# An antibody Fv against aminoacyl carrier protein 1

The binder covered a surface of bacterial aminoacyl carrier protein 1 made of one face of the N-terminal helix, the loop that follows it, and the edge of a later helix. All structures and outcomes here were model predictions, and none was measured in an experiment.

Target sequence: MTPETRITAVVVRQLKERSITRAIGPGDDLREAGLSSMDMLNLVLAIEAEFDLTIPESGITPANFRCIAAISDLVGALLERT

Starting Fv: VH: QVQLQESGPGLVKPSETLSLTCTVSGGSISSSGYLWGWIRQPPGKGLEWIGSIYATGNYDYNPSLKSRVTISVDTSKNQFSLKMNSMTAADTAVYYCARIEKIVSPSTGEVRSLSVDYWGQGTLVTVSS VL: QSALTQPPSVSGAPGQRVAISCTGSSAYIGPDSYVHWYQQLPRTAPKLLIYGNSNRPSGVPDRFSGSQSGTSASLVITGLQPEDEADYFCQSTNSSTDDVVFGTGTKVTVL

In silico complex, binder last:
């Protein structure tokens, strides 16, 4: 499975837990899709757990976690460094 | 901003092969969640999807065109291309390159659909003797 | 015969409401698929207007709305403006083959 596919699954699980049913594209803003600030923090933790990695504090930014594509780019870059 | 620009000849003789290239700028052809496609529109008619390709090389073609179509990707040049063999007058159309996004349903977690979020400006290809 | 059928044309006066239907079989429009809509202004490339049945991309006015029910989808334009005069296409993906299919297109005329 690609990192993008795994990240999508984590994001979709969070959306489903919030009963969010709208269609989601890779560039869709997750806050506008209905995730709260607390949901975004939980998403960071879920991504770290999924990939068994620690995201540097400098990488935890609104831009990097705005959408599935941005998270995928961040995680992809982190995985290449290990 | 992602931008797409078609390039290639505007005139093709009958029975010859069309060759078009799309240059992607303002973003990477390898960006996650996207496919790269070709769509055409005969003058005064509707839109017809030709095919799509992932940066990894996986592809899907319109069954009605499949035997004549090859789409390829060159990640080092940030480009993808279309070759279409055995051109006829019926293939005269505006050809668009496109970025295609995977649309996911949260209720199932599956990719349920594809949409086109960026279109090139289009290039007219005329098939004439 | 096209997999997705639209009326050839619809018209309305400025300020009015118009609706464009898109009908197909369950392989193309149904609970397990999404319909997208494109606006094509004269002599220009199409532009994504609605995706995922009802989502508007950034920059698309809220007078454009989409919906889906059964094997039919609808694009509604309220407060019709002269600049809305264009061709509109629906589009879906075959649920079993991932083939991309466009509707027959609808010309909107502003009277």
């Amino acid at each position: 499975m690609t990192p993008e596919t795994r990240i999508t699954a984590v994001v979709v699980r969070q959306l489903k837990e919030r009963s969010i049913t709208r269609a989601i594209g890779p560039g869709d803003d997750l806050r506008e899709a209905g995730l709260s600030s607390m949901d975004m923090l939980n998403l960071v933790l879920a991504i770290e757990a999924e990939f068994d990695l620690t995201i540097p504090e400098s990488g935890i930014t609104p831009a990097n976690f705005r959408c599935i594509a941005a998270i995928s780019d961040l995680v992809g870059a982190l995985l290449e460094r290990t | 901003q992602v931008q797409l620009q078609e390039s290639g000849p505007g005139l093709v003789k009958p029975s010859e092969t069309l060759s078009l290239t799309c240059t992607v700028s303002g973003g990477s052809i390898s960006s996650s969640g996207y496919l790269w496609g070709w769509i055409r529109q005969p003058p005064g008619k509707g839109l017809e999807w030709i095919g799509s390709i992932y940066a990894t090389g996986n592809y899907d073609y319109n069954p009605s065109l499949k035997s004549r179509v090859t789409i390829s990707v060159d990640t080092s040049k940030n480009q993808f291309s279309l070759k279409m063999n055995s051109m006829t007058a019926a293939d005269t159309a505006v050809y668009y390159c496109a970025r295609i996004e995977k649309i996911v349903s949260p209720s199932t977690g599956e990719v349920r659909s594809l949409s086109v979020d960026y279109w090139g400006q289009g290039t007219l290809v005329t098939v004439s003797s | 015969q096209s997999a997705l059928t639209q009326p050839p044309s619809v018209s309305g006066a400025p300020g009015q409401r118009v609706a464009i239907s898109c009908t197909g079989s369950s392989a193309y429009i149904g609970p397990d698929s999404y319909v997208h809509w494109y606006q094509q202004l004269p002599r220009t490339a199409p532009k994504l207007l609605i995706y995922g049945n009802s989502n508007r991309p950034s920059g698309v006015p809220d007078r454009f709305s989409g919906s889906q029910s059964g094997t039919s989808a609808s694009l509604v334009i309220t407060g019709l403006q002269p600049e809305d005069e264009a061709d509109y296409f629906c589009q879906s993906t075959n649920s079993s083959t991932d083939d991309v299919v466009f509707g027959t297109g609808t010309k909107v005329t502003v009277l």

Numbering runs sequentially along each chain, without an antibody scheme. Binder residues are labelled heavy or light. Each step was compared with the parent sequence, the best design up to that point.

## CDR-H3 and the surrounding loops

Step 1 made heavy G109K in CDR-H3, where the glycine had only grazed target V12. Predicted affinity was compromised. The binder adopted a different pose, with the lysine brushing target L45. Glycine permits unusual backbone angles, so the loop may have needed that freedom.

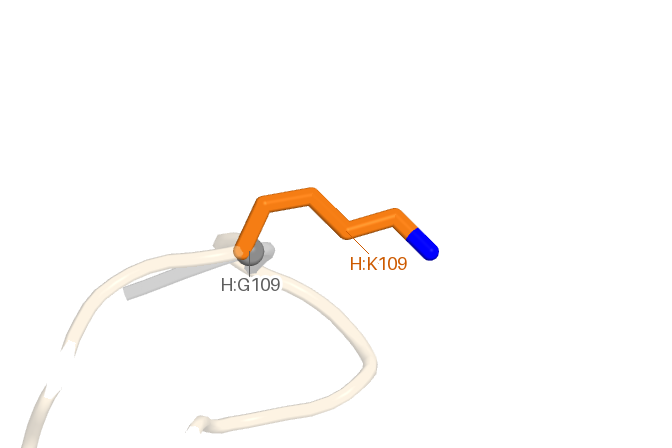
Heavy G109K, with the old binder laid onto the new pose and no target residue near enough to draw; close-ups show old side chains in gray, new ones in orange and target residues in blue. Each close-up shows one of several predicted models, with close polar atoms joined by dashes; some don't hold up in repeat predictions, and the text doesn't count them.

Step 2 combined heavy V104S with light G52I. The valine had packed against target T8 and shared a backbone hydrogen bond with target I24, while the glycine had skimmed target A23. The predicted outcome was a large loss of affinity. The model could not place the binder reliably. Lost nonpolar packing or crowding by the isoleucine could have been responsible.

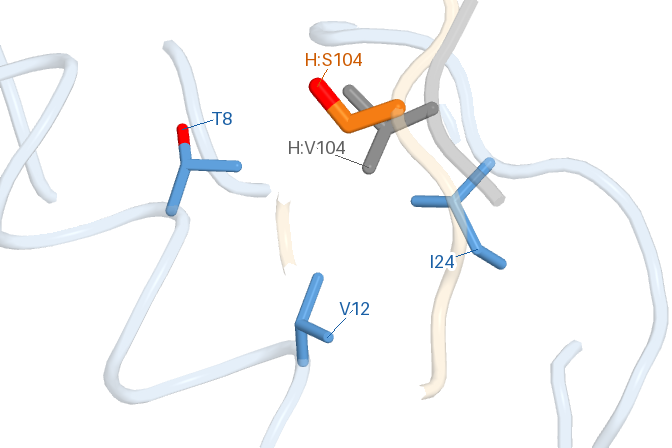
Heavy V104S, laid onto the earlier pose, with target T8, V12 and I24.

Step 3 introduced heavy P106Y, replacing a proline that lay against target L15, T21 and R22. This variant was predicted to bind about as well as the parent sequence. Tyrosine kept T21 and R22 but lost L15, and heavy S32 left target E4. The larger ring may have compensated for those losses.

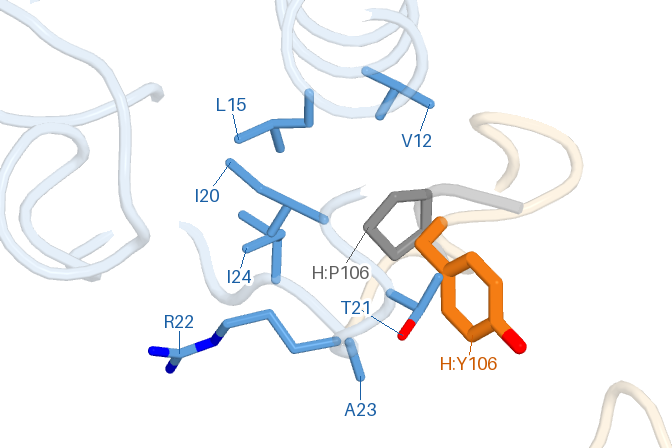
Heavy P106Y with target L15, T21, R22 and their neighbours.

Step 4 paired heavy I103L with light D99L. The isoleucine had rested on target A23, and the aspartate had no consistent partner. Predicted affinity was essentially unaltered. Heavy L103 grazed target A23, I24 and G25, and light L99 made no lasting contact. Light N55 gained packing on target R22, perhaps offsetting two unfavorable shifts: heavy K102 lost its salt bridge to target E4, and heavy E101 approached the like-charged target D28.

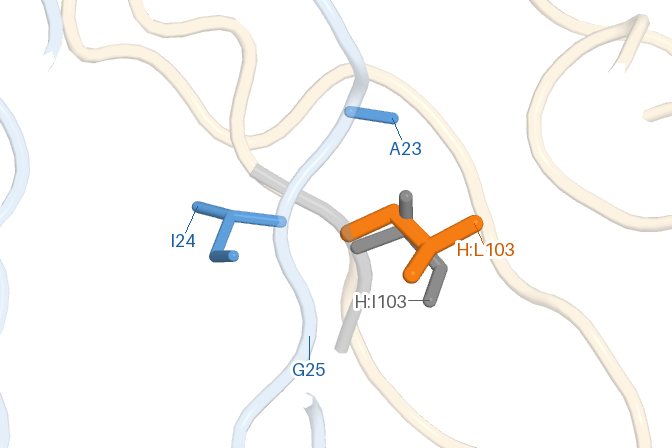
Heavy I103L with target A23, I24 and G25.

Step 5 made heavy I103W and light N55E. Both old residues had met target A23, the isoleucine by packing and the asparagine by hydrogen bonding to its backbone. A large loss of affinity was predicted. No trustworthy pose emerged. Tryptophan may have been too bulky, or glutamate may have been repelled by target D28.

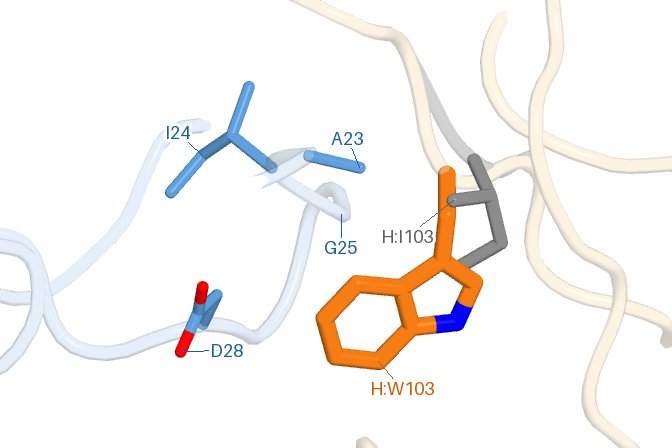
Heavy I103W with target A23, I24, G25 and D28.

Step 6 joined heavy Y34N to light G52R. The tyrosine had lain against target P26, and the glycine had lightly touched target A23. The variant was predicted to bind far worse. Its placement was uncertain. Aromatic rings pack well on proline, so losing one may have mattered, although arginine also added bulk and charge beside the target loop.

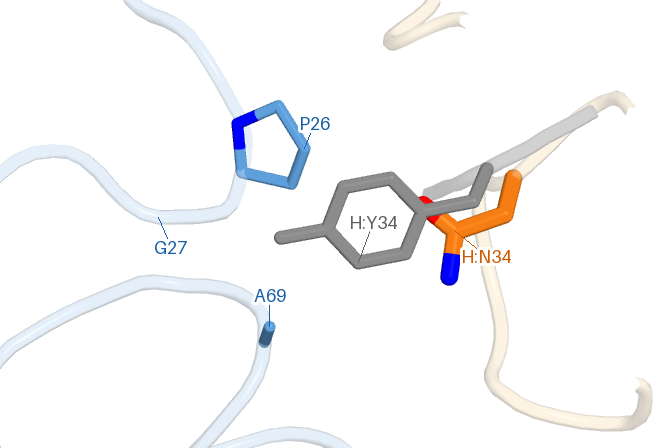
Heavy Y34N, laid onto the earlier pose, with target P26, G27 and A69.

## The heavy chain against the target helices

Step 7 made heavy V104Y and heavy S105R. The valine had contacted target T8 and I24, and the serine had brushed target V12. Predicted affinity was compromised. The new residues kept the same contacts, including the backbone hydrogen bond, so the contacts did not explain the decline.

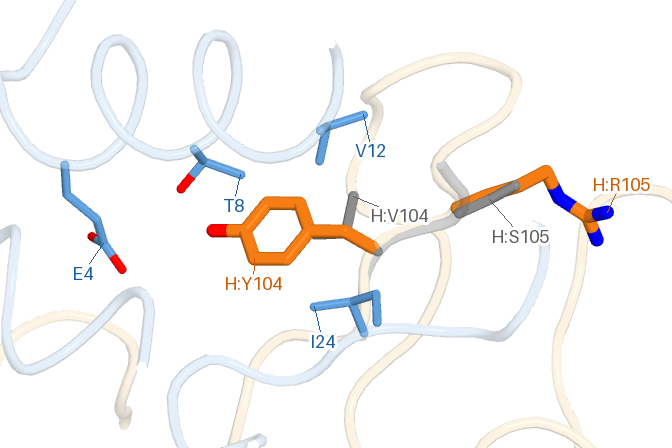
Heavy V104Y and heavy S105R with target E4, T8, V12 and I24.

Step 8 introduced heavy S32T in CDR-H1, where serine had packed against target E4. The prediction was a loss of affinity. Threonine retained E4, reached target S72 and hydrogen bonded to target D73, while heavy S107 lost its hydrogen bond involving the backbone at target K16. The added methyl may have shifted the fit, and the extra contacts brought no net benefit.

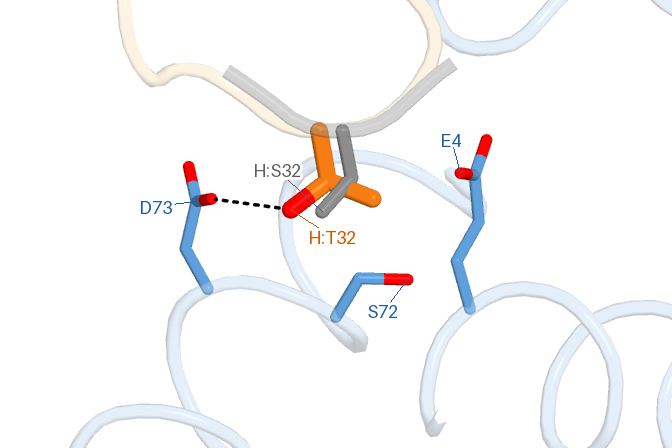
Heavy S32T with target E4, S72 and D73.

Step 9 made heavy V104I, at the valine that met target T8 and the backbone of target I24. This variant was predicted to bind better and became the parent sequence. Isoleucine preserved the backbone hydrogen bond and now packed on I24 instead of T8, although the bond between heavy S107 and target K16 disappeared. One extra carbon probably filled the nonpolar space more snugly while keeping valine's branched shape.

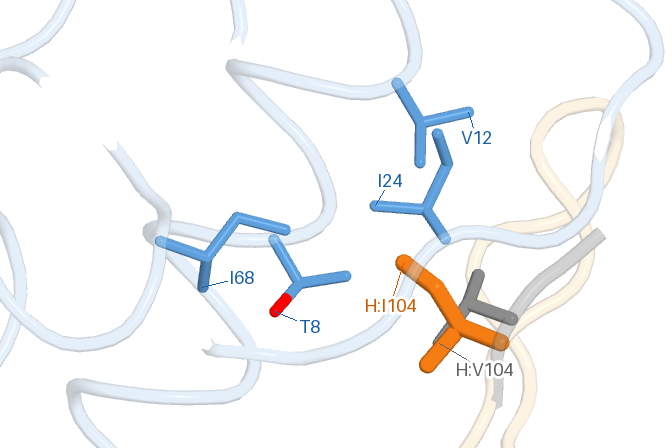
Heavy V104I with target T8, V12, I24 and I68.

## Around target T21, R22 and A23

Step 10 combined heavy S107E with light N55V. The serine now only skimmed target V12 and K16, and the asparagine hydrogen bonded to the backbone of target A23. Predicted affinity improved, and both mutations joined the parent sequence. Glutamate packed on target T21, valine packed on target R22, and heavy I104 regained target T8. Valine may have suited the arginine's hydrocarbon stem, and glutamate the nearby positive charges, but neither mutation was tested alone.

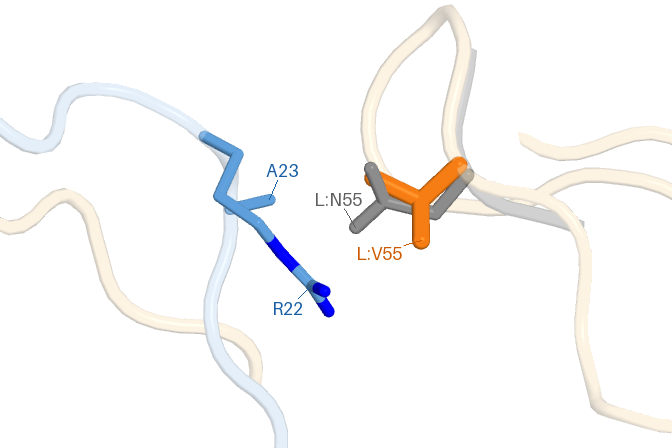
Light N55V with target R22 and A23.

Step 11 made light Y34A in CDR-L1, where tyrosine had covered target A23. The predicted outcome was a large loss of affinity. Alanine kept no stable contact with the target. Target A23 offers only a methyl group, so the binder probably had to supply a large side chain to reach it.

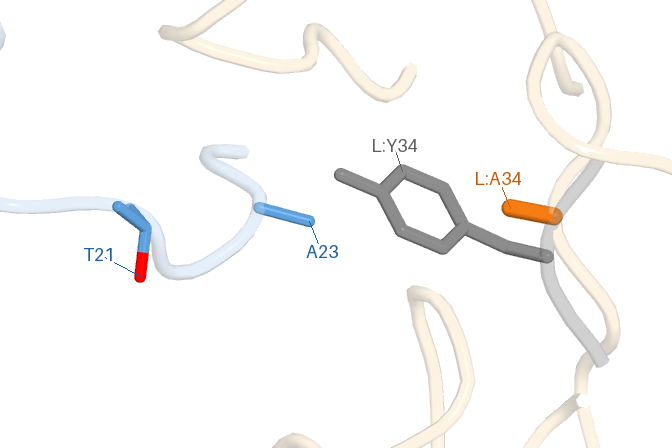
Light Y34A with target T21 and A23.

Step 12 introduced heavy I103V. In this parent sequence, the isoleucine lightly touched target A23, I24 and G25. The variant was predicted to bind worse. Valine no longer reached G25, and heavy E101 moved near target D28. That approach had been tolerated in step 4, so the shorter side chain seemed a likelier cause than repulsion alone.

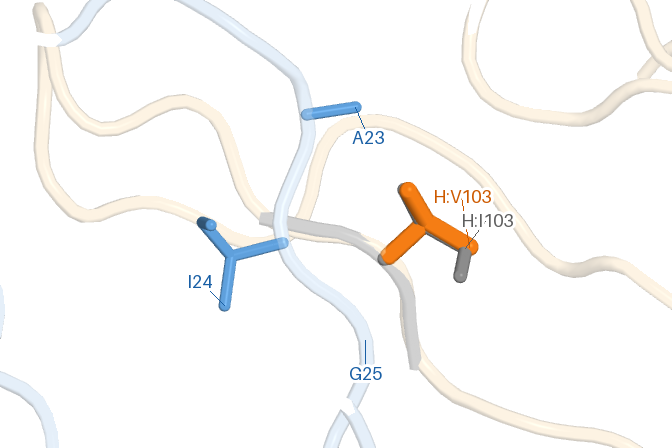
Heavy I103V with target A23, I24 and G25.

Step 13 paired light Y34I with light V55D, replacing residues that packed on target A23 and R22, respectively. Predicted affinity was severely compromised. The model found no convincing pose. Losing the ring could have sufficed, given step 11, though an aspartate near target D28 may have contributed.

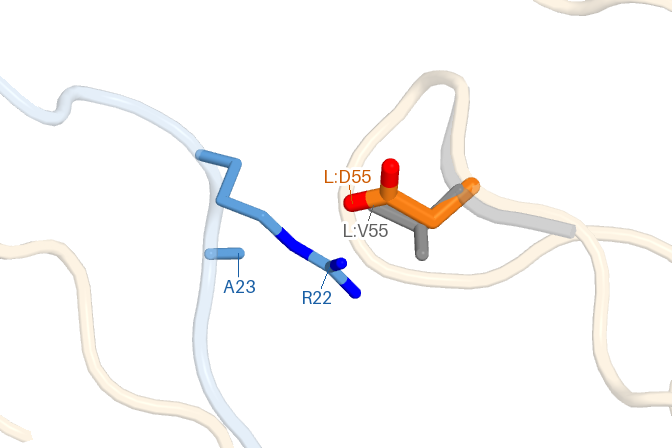
Light V55D with target R22 and A23.

## The flanks of the interface

Step 14 made heavy G33E and light Y51N. The glycine's backbone had hydrogen bonded to target E4. The framework tyrosine had hydrogen bonded to target R22 and D28 and packed on D28. A large loss of affinity was predicted. The pose changed, and neither new residue held a contact. Glutamate may have repelled E4, and asparagine was probably too short to replace tyrosine.

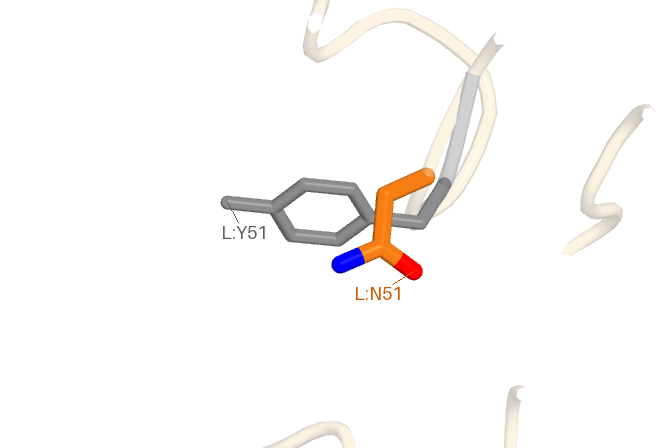
Light Y51N, with the old binder laid onto the new pose and no target residue near enough to draw.

Step 15 combined heavy S32Y with light Y34F, whose old residues had packed on target E4 and A23, respectively. This variant was predicted to bind worse. Phenylalanine kept A23, while the new tyrosine spread across target E4, S72 and D73. As in step 8, enlarging heavy S32 added contacts without benefit, though the lost light-chain hydroxyl could also have mattered.

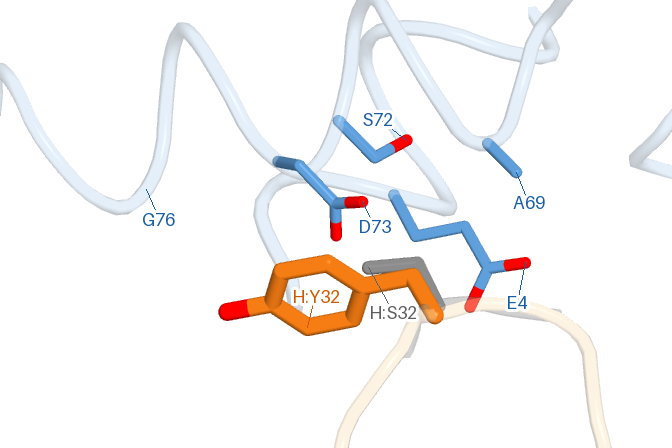
Heavy S32Y with target E4, S72, D73 and their neighbours.

Step 16 made heavy G33R and heavy Y34F. The glycine had bonded to target E4, and the tyrosine had rested on target P26. Predicted affinity was severely compromised. No dependable pose was found. Both charges had now fared badly at heavy position 33, suggesting little room for a side chain, but each had come with a second mutation.

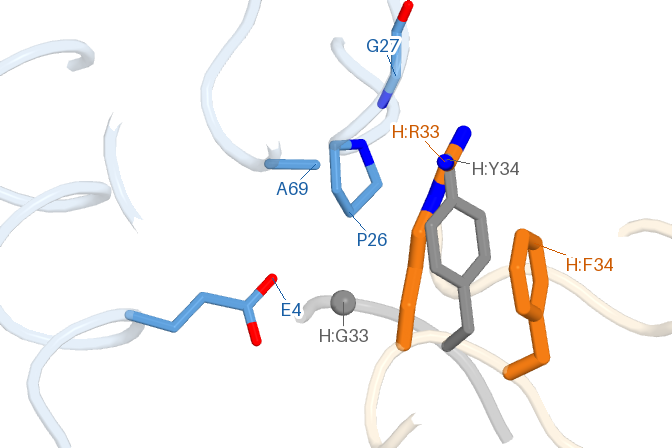
Heavy G33R and heavy Y34F with target E4, P26, G27 and A69.

Step 17 paired heavy K102F with light S96N. The lysine had formed a salt bridge with target E4, and the serine had no regular contact. The prediction was a large loss of affinity. Phenylalanine merely grazed target I24, G25 and P26, and asparagine found no steady partner. Losing the positive charge was a plausible cause, although step 4 had lost the bridge without a net penalty while keeping the lysine.

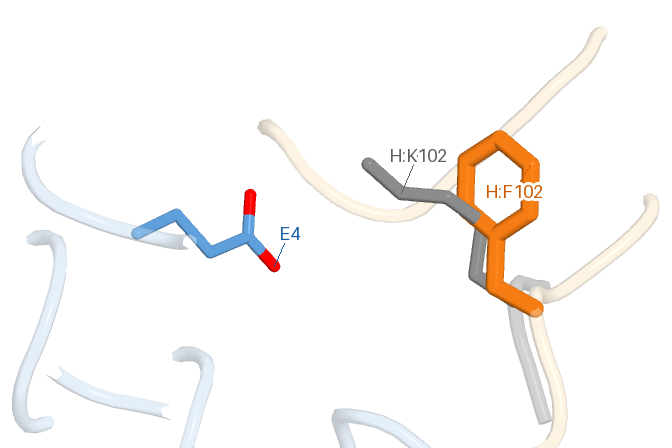
Heavy K102F with target E4.

Step 18 made light D99L alone, at a CDR-L3 aspartate with no persistent target contact. The variant was predicted to bind much like the parent sequence, which was retained. Leucine also stayed clear of the target, which probably explained the indifference.

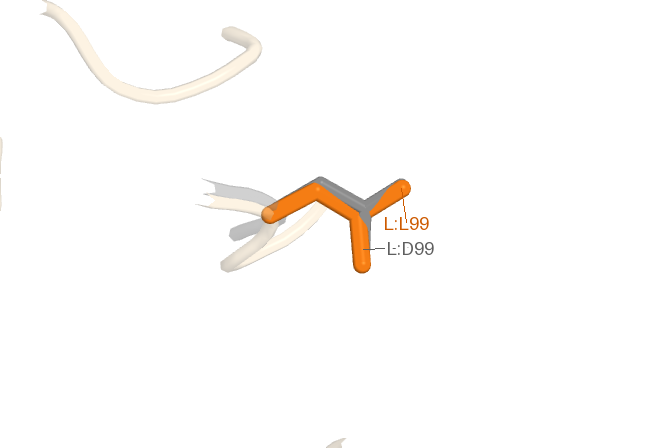
Light D99L, with no target residue near enough to draw.

## What the target wants from a binder

The best design carried heavy V104I, heavy S107E and light N55V. It was predicted to bind far better than the starting Fv, with a confidently modelled interface.

Final sequence: VH: QVQLQESGPGLVKPSETLSLTCTVSGGSISSSGYLWGWIRQPPGKGLEWIGSIYATGNYDYNPSLKSRVTISVDTSKNQFSLKMNSMTAADTAVYYCARIEKIISPETGEVRSLSVDYWGQGTLVTVSS VL: QSALTQPPSVSGAPGQRVAISCTGSSAYIGPDSYVHWYQQLPRTAPKLLIYGNSVRPSGVPDRFSGSQSGTSASLVITGLQPEDEADYFCQSTNSSTDDVVFGTGTKVTVL

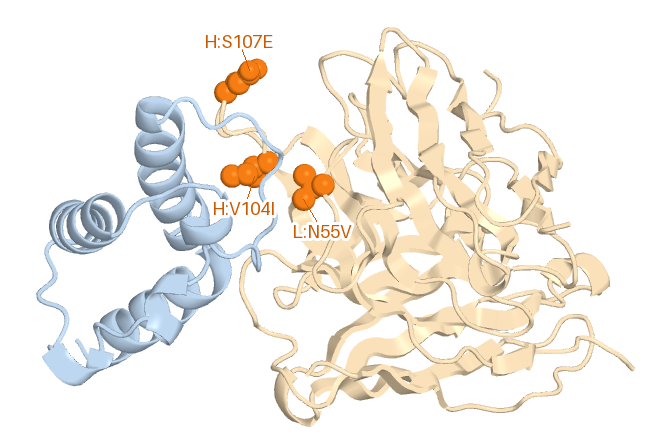
The final complex, with the target pale blue, the binder pale orange and side chains that differ from the start as orange spheres.

The predictions favored a branched nonpolar residue at heavy 104, best isoleucine, packing on target T8 and I24 while its backbone bonded to I24. Along the target loop, they favored a large aromatic at light 34 over A23, an isoleucine-sized residue at heavy 103, and heavy E107 and light V55 together against T21 and R22. Heavy 106 accepted proline or tyrosine.

On the flanks, they favored small heavy S32 and G33 and positive heavy K102 at target E4, heavy Y34 on target P26, and light Y51 spanning target R22 and D28. Apart from heavy S32, that evidence came from paired mutations and was less certain.

The clearest changes to avoid were stripping the ring from light Y34, shortening heavy I103, enlarging heavy S32 and replacing heavy G109 with lysine. Paired mutations also cautioned against bulk at light G52 and acidic residues at light 55. Throughout, the predictions favored a close fit over simply reaching more of the target.